Student: The target is a prephenate/arogenate dehydrogenase domain-containing protein, with this sequence: MSFAILGHGRFGQALAGLLREAGHGVRAWDPRGHVPADYAADSLDAAVDDAQWVVLAMPVPQMDEALRALRPRLKRGQTVIDVGSVKLHPCALMDERLGDAIPHVGTHPLFGPLSLARGERPLRVVVCASARHPEAAERASALFASLGCEVIAQEPAAHDRAMAHTHALAFFIAKGLVDMGVDDELAVAPPSFLGLKAMLAAVRGDAGHLFAAIQQENSFAEEARAELLATLQGIHRRLVADGDDAGLAISERH

The starting binder is: RSLREIIDEIKSVDDLVDFLYDFFSKVFPGMPFDFEMEEFLYDIAEDKFDDPDDLEDFLRDLLF

Modelled complex:
Amino acid sequence: MSFAILGHGRFGQALAGLLREAGHGVRAWDPRGHVPADYAADSLDAAVDDAQWVVLAMPVPQMDEALRALRPRLKRGQTVIDVGSVKLHPCALMDERLGDAIPHVGTHPLFGPLSLARGERPLRVVVCASARHPEAAERASALFASLGCEVIAQEPAAHDRAMAHTHALAFFIAKGLVDMGVDDELAVAPPSFLGLKAMLAAVRGDAGHLFAAIQQENSFAEEARAELLATLQGIHRRLVADGDDAGLAISERH
Amino acid sequence: RSLREIIDEIKSVDDLVDFLYDFFSKVFPGMPFDFEMEEFLYDIAEDKFDDPDDLEDFLRDLLF
């Protein structure tokens, strides 16, 4: 099959490699990055023309501009695939910009160039169908299955809520600990703390912009943070009050 | 392995990324390493590798 890859960061490059190894034709376009001459397109038009699949491999904040530029160049025989790590906003954006005329599907590959190079298996992909184009999700699922992927179907909101409660909260907690100065002057860290130190090191210093991006791209991140804070506050209040409604769980001896 | 031995094995950004991948995989078993998490590892490695003092300080903080 023929693919246009729009965006050629580390993931776009890895995806191009995966597709080309499987015998598919690839043309890539990235006005902000480098594309190898082997499959570089000279323009957006050249990348998209004749492509059966058009892959959006740019950061989520760039998708709306890209979709507006892309829409006049698309034909009904083409399918647009998102590969971002959030799904609610990208899926809604594709519904708005592409409508019923252009098939589209949200996906989230749970792998990258490192996991591919290391031979990590199984490769997993989340597929988020549009209600407008359920058959596009079926075709994307068949495509990823043919590449050796295990396909996981999810609703976009369910996907983003799960990511907000795992990935975004982990970085939020780490940021809180860094700002409290918890890791200052530790002579000996207990084993229970060592699992958090990786996140503390990652959030400290110049990685703060990545913290902000993680919190901003997921629509459920604020809700997840608020839920955690309320839960921790509730636990704190029970501990201050001797916590006897949860006594068996906290300090009761048997 | 000692901190010095680990530093001596890290001769490129890619070496540091591989080290971080292994480290995070051990610390957070079962965490999915999607491309954004992998990009995060690259961002850390590119930031910390260029200055030997920054690299040593970073690895010391990470491991101890």

Tutor: All the structures and outcomes here are computed predictions, not laboratory measurements.

Student: Would you expect S25K+D34S+E38Q to loosen the binder's hold on the target?

Tutor: No, the predicted hold tightens, and this variant becomes the working design. In helix 2, Lys25 forms a salt bridge with target Glu120, where serine had no lasting contact. Loop residue Ser34 stays against target Leu110 but gives up aspartate's hydrogen bond to His108. In helix 3, Gln38 keeps glutamate's hydrogen bonds to the target's Leu114 backbone and Ser115, losing the one to Gly112. No single replacement can take the credit.

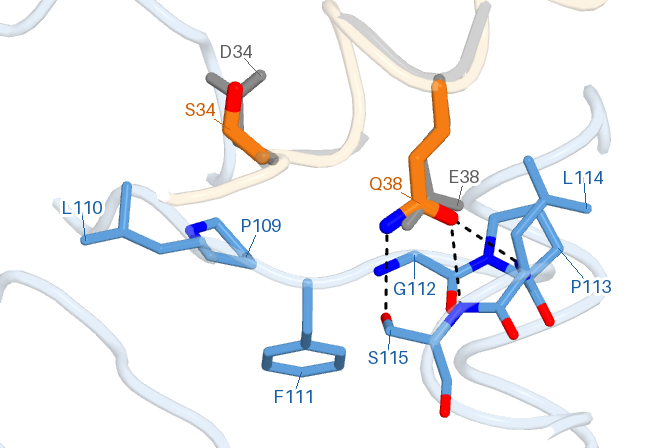
E38Q and D34S near target Leu110, Gly112, Leu114 and Ser115, with old side chains gray, new ones orange and target residues blue. These views use one predicted model apiece and draw its polar contacts as dashes; the text counts only contacts that most of the models share.

Student: Does F33D leave binding unchanged?

Tutor: No, predicted binding goes up, and Asp33 joins the working design. The phenylalanine in this loop only grazed target residues 110 to 112. Aspartate makes a salt bridge with target Arg124, and its backbone hydrogen-bonds to that of Phe111. An underused ring apparently gives way to a useful anchor.

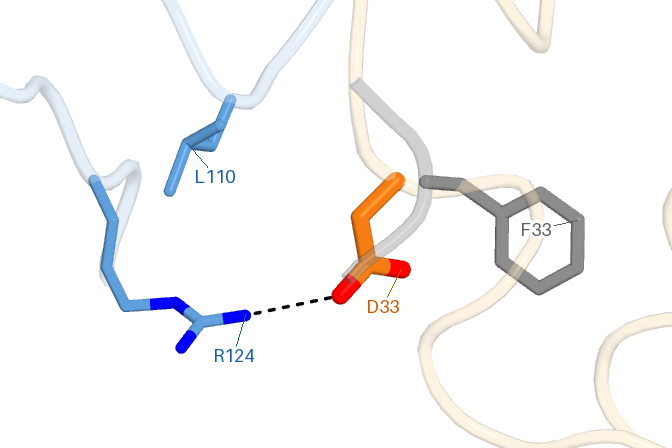
F33D with target Leu110 and Arg124.

Student: Suppose Y42D were present. Would this be a poorer binder?

Tutor: Yes, a poorer one by prediction, so tyrosine stays. From helix 3, Tyr42 lies against target Arg10 and Leu114. Aspartate gains a salt bridge with Arg10 but no longer reaches Leu114, suggesting that the ring's broad contact is worth more than another charge pair.

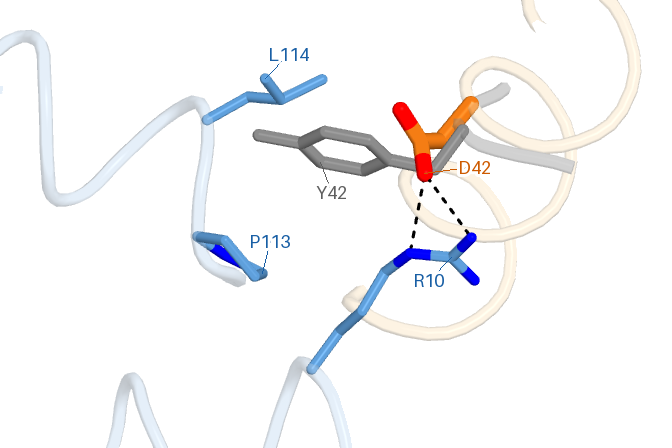
Y42D with target Arg10, Pro113 and Leu114.

Student: Would I44M loosen the hold?

Tutor: No, the modelled hold is about the same, and Ile44 is kept. Methionine in helix 3 settles against target Ala202 and Gly205, which isoleucine only brushes, but binder Leu62 loses touch with target Ala198. The changes may offset each other.

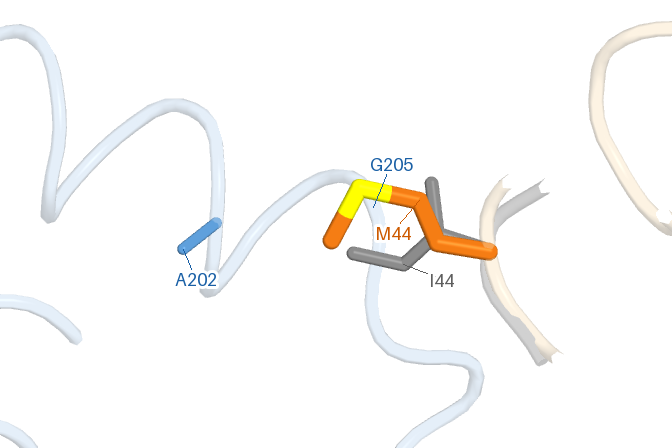
I44M with target Ala202 and Gly205.

Student: Does S34N+Y42K+L63E leave binding as it is?

Tutor: No, predicted binding falls sharply, and the variant is dropped. Beforehand, Ser34 touches target Leu110, Tyr42 covers target Arg10 and Leu114, and Leu63 in helix 4 has no stable target contact. The variant cannot be placed reliably, so there are no new contacts to interpret. Lysine might repel Arg10, but the cause remains open.

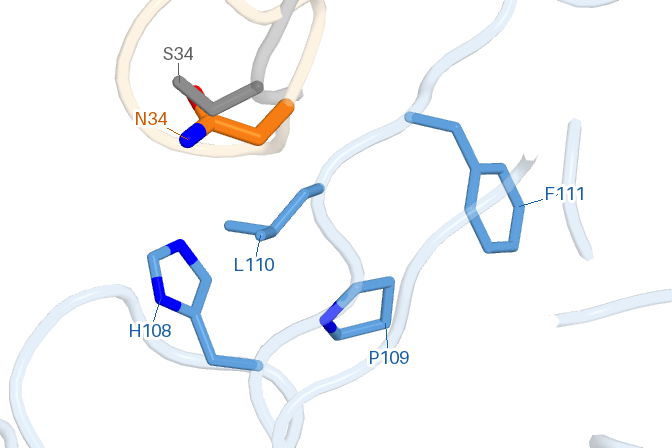
S34N with target His108, Pro109, Leu110 and Phe111.

Student: With S34E+D61E+L62V, would the binder be poorer?

Tutor: Yes, far poorer in the prediction, so none is kept. Glu34 still touches target Leu110. In helix 4, Glu61 retains the salt bridge with target Arg204 and adds contacts with Lys197 and Ala201, but the shorter Val62 hardly reaches Ala198 and Ala201, where leucine fitted. Binder Gln38 also loses its bond to the target's Ser115 backbone. Lost packing may contribute, though the replacements cannot be separated.

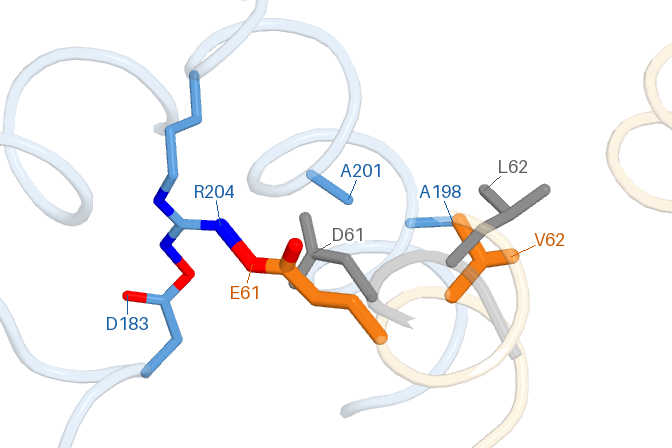
D61E and L62V with target Asp183, Ala198, Ala201 and Arg204.

Student: Would you expect E36D to weaken the hold?

Tutor: No, it is predicted to be about equal, and Glu36 stays. Though shorter, aspartate at this helix 3 position still touches target Ser85 and hydrogen-bonds to His108. Either acid seems able to do the job.

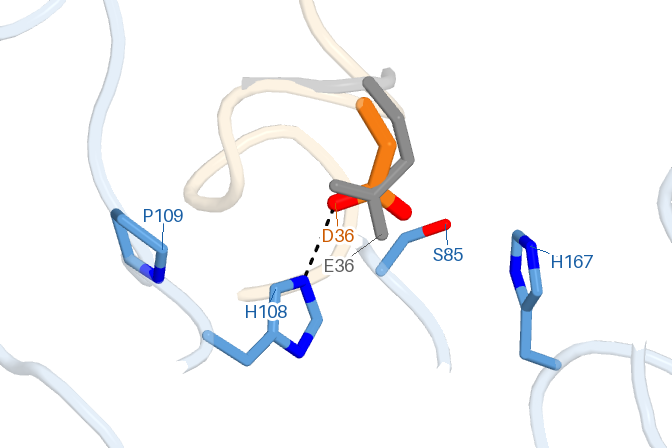
E36D with target Ser85, His108, Pro109 and His167.

Student: Is binding unchanged by Q38I?

Tutor: No, computed binding goes down, so glutamine remains. Isoleucine rests against target Arg10, Pro113 and Leu114, but its side chain cannot make glutamine's hydrogen bonds to Leu114 and Ser115. The binder shifts, and its Asp33 loses both anchors. This pocket probably needs a polar tip to satisfy exposed backbone groups.

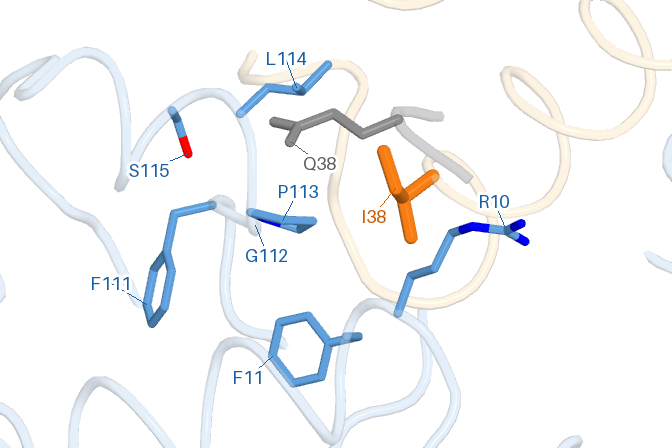
Q38I with target Arg10 and the stretch from Phe111 to Ser115.

Student: Suppose D18M were present. Would binding suffer?

Tutor: No, it is predicted to improve, and Met18 enters the working design. Asp18 in helix 2 formed a salt bridge with target Arg118; methionine instead lies against both Leu114 and Arg118. A long nonpolar chain plausibly suits the leucine and the arginine's hydrocarbon stem, while binder Asp22 still pairs with the charge.

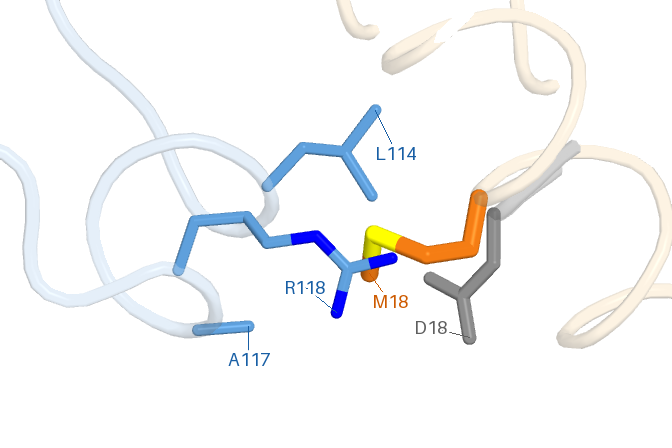
D18M with target Leu114, Ala117 and Arg118.

Student: Would E36S loosen the hold?

Tutor: Yes, the predicted hold loosens greatly, and the replacement is discarded. Serine loses glutamate's hydrogen bond to target His108 and only skims Ser85 and His167. Binder Asp33 also loses its salt bridge with target Arg124, despite gaining hydrogen bonds nearby. Since aspartate is tolerated, serine probably lacks the necessary charge or reach.

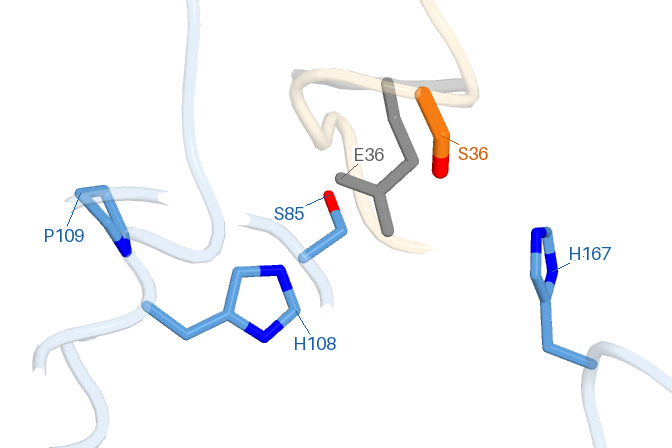
E36S with target Ser85, His108, Pro109 and His167.

Student: Does M18I leave binding unchanged?

Tutor: No, modelled binding declines, so methionine stays. Isoleucine loses target Leu114 and scarcely meets Arg118. Being nonpolar is apparently not enough: the shorter, branched chain does not span the patch.

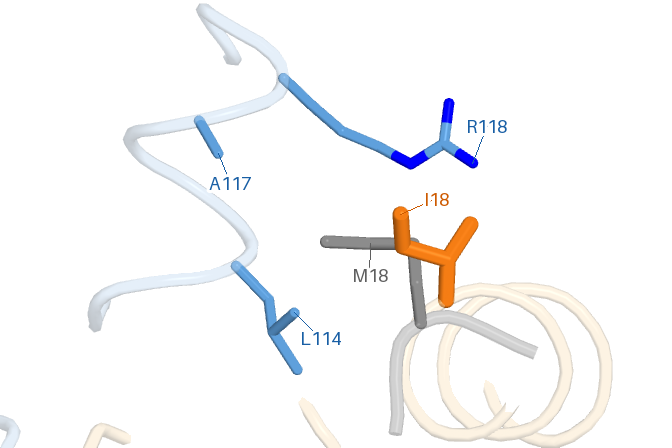
M18I with target Leu114, Ala117 and Arg118.

Student: Suppose the binder carried M31R. Would it be poorer?

Tutor: Yes, much poorer by prediction, and Met31 is retained. This loop methionine has only a glancing contact with target Met199, and arginine has no persistent one. The contacts do not explain so large a loss.

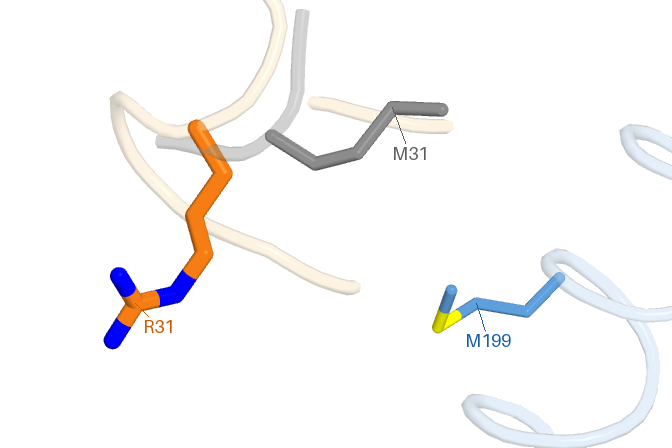
M31R with target Met199.

Student: Would you expect F23L+Q38L+E46D to loosen the hold?

Tutor: Yes, the computed hold is far weaker, so all are set aside. Leu23 in helix 2 keeps phenylalanine's contact with target Ala198. Leu38 trades glutamine's hydrogen bonds for packing against target Arg10, Phe11, Pro113 and Leu114, while Asp46 in helix 3 loses glutamate's salt bridge with Arg10. The binder shifts and its Asp33 loses both anchors, echoing Q38I, although the blame may be shared.

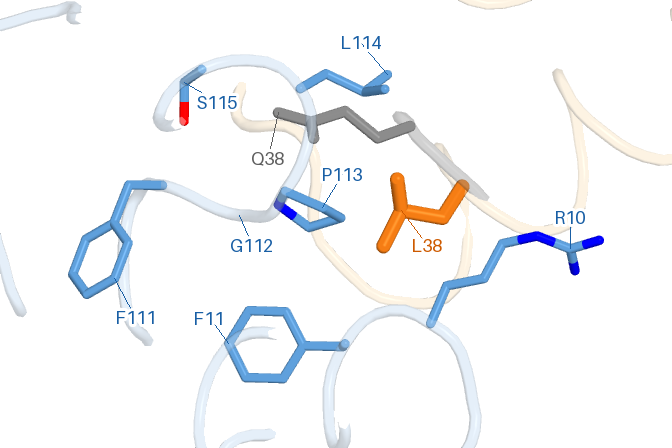
Q38L with target Arg10, Phe11 and Phe111 through Ser115.

Student: Does S34D+Q38E+Y42R leave binding where it is?

Tutor: No, predicted binding drops steeply, and the working design stands. Asp34 and Glu38, both starting residues, recover their hydrogen bonds to target His108 and the Gly112 backbone, respectively. Arg42 loses tyrosine's contact with target Leu114 and puts a positive charge beside Arg10, and binder Asp33 parts from target Arg124. Repulsion is plausible, but this variant does not isolate it.

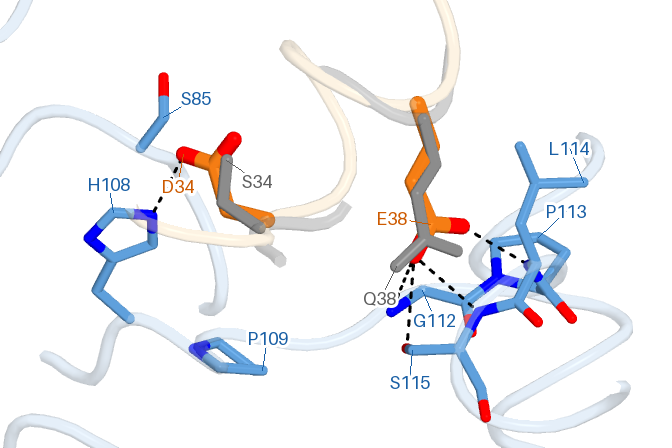
Q38E and S34D with target His108, Gly112, Leu114 and Ser115.

Student: Would E46P make a poorer binder?

Tutor: Yes, a far poorer one in the model, so Glu46 stays. The salt bridge with target Arg10 disappears, and binder Asp61 and Leu62 lose target Arg204 and Ala201. Proline lacks the backbone hydrogen a helix relies on, so distortion of helix 3 may add to the damage.

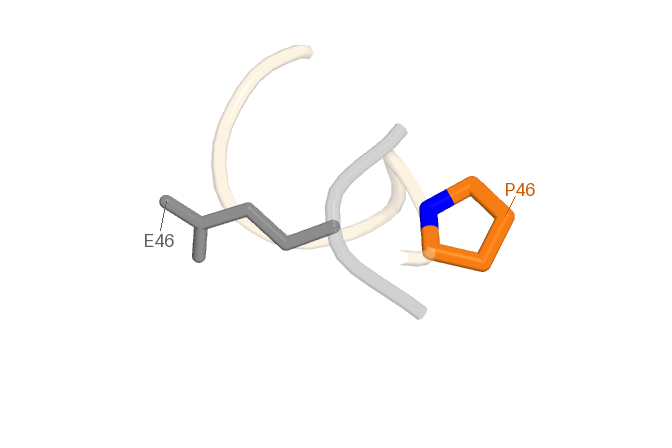
E46P, with the old binder laid onto the new pose and no target residue near enough to draw.

Student: Would M18E loosen the hold?

Tutor: Yes, it is predicted to loosen, and methionine is kept. Glutamate makes only faint contact with target Arg118, forms no salt bridge there and misses Leu114. Like the aspartate and isoleucine results, this suggests that covering both residues is what counts.

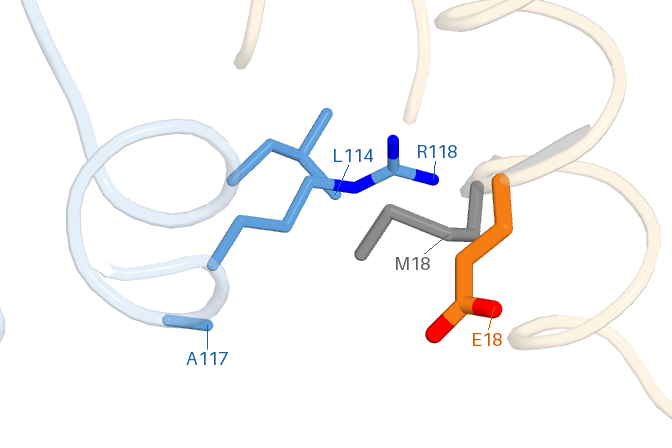
M18E with target Leu114, Ala117 and Arg118.

Student: Does F35H leave binding unchanged?

Tutor: Yes, about unchanged in the prediction, and Phe35 remains. From helix 3, phenylalanine nestles among target Phe11, Val83, Gly84, Ser85, His108 and Pro109. Histidine keeps Phe11, Pro109 and the backbone bond to Phe111, and adds a hydrogen bond to the Val83 backbone, which may compensate for the reduced packing.

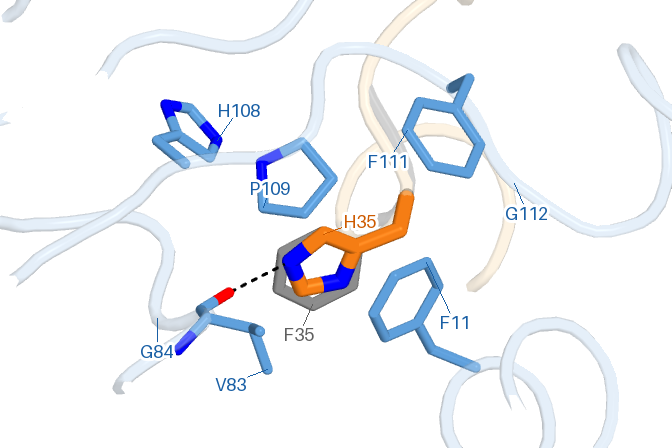
F35H with target Phe11, Val83, Pro109 and Phe111.

Student: Which design comes out best overall?

Tutor: The one carrying D18M+S25K+F33D+D34S+E38Q, which has a confidently modelled interface and is predicted to bind far better than the starting binder: RSLREIIDEIKSVDDLVMFLYDFFKKVFPGMPDSFEMQEFLYDIAEDKFDDPDDLEDFLRDLLF

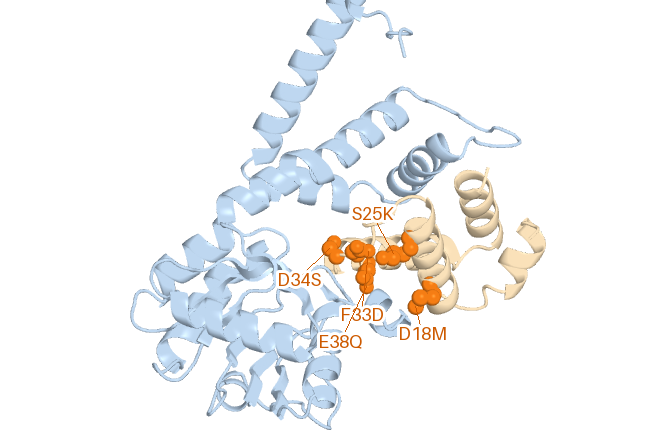
The final complex, with the target pale blue, the binder pale orange and side chains that differ from the start as orange spheres.

Student: What does this target want from a binder?

Tutor: The predictions favor an interface centered on binder helix 3 and the preceding loop. That means aspartate at 33 for target Arg124, a ring at 35, an acid at 36 for target His108, and glutamine at 38 to hydrogen-bond with target Leu114 and Ser115. Tyrosine at 42 covers target Arg10 and Leu114, while glutamate at 46 pairs with Arg10.

In helix 2, they favor long, flexible methionine at 18, across target Leu114 and Arg118. Lys25 and Ser34 belong to a favorable combination, though neither is tested alone. Binder Phe40 and Leu62 supply nonpolar contact around target residues 198 to 202, with their individual worth unresolved.

The predictions argue against acids or isoleucine at 18, arginine at 31, serine at 36, nonpolar chains at 38, aspartate at 42 and proline at 46. Positive charges at 42 are also suspect, though seen only in combinations.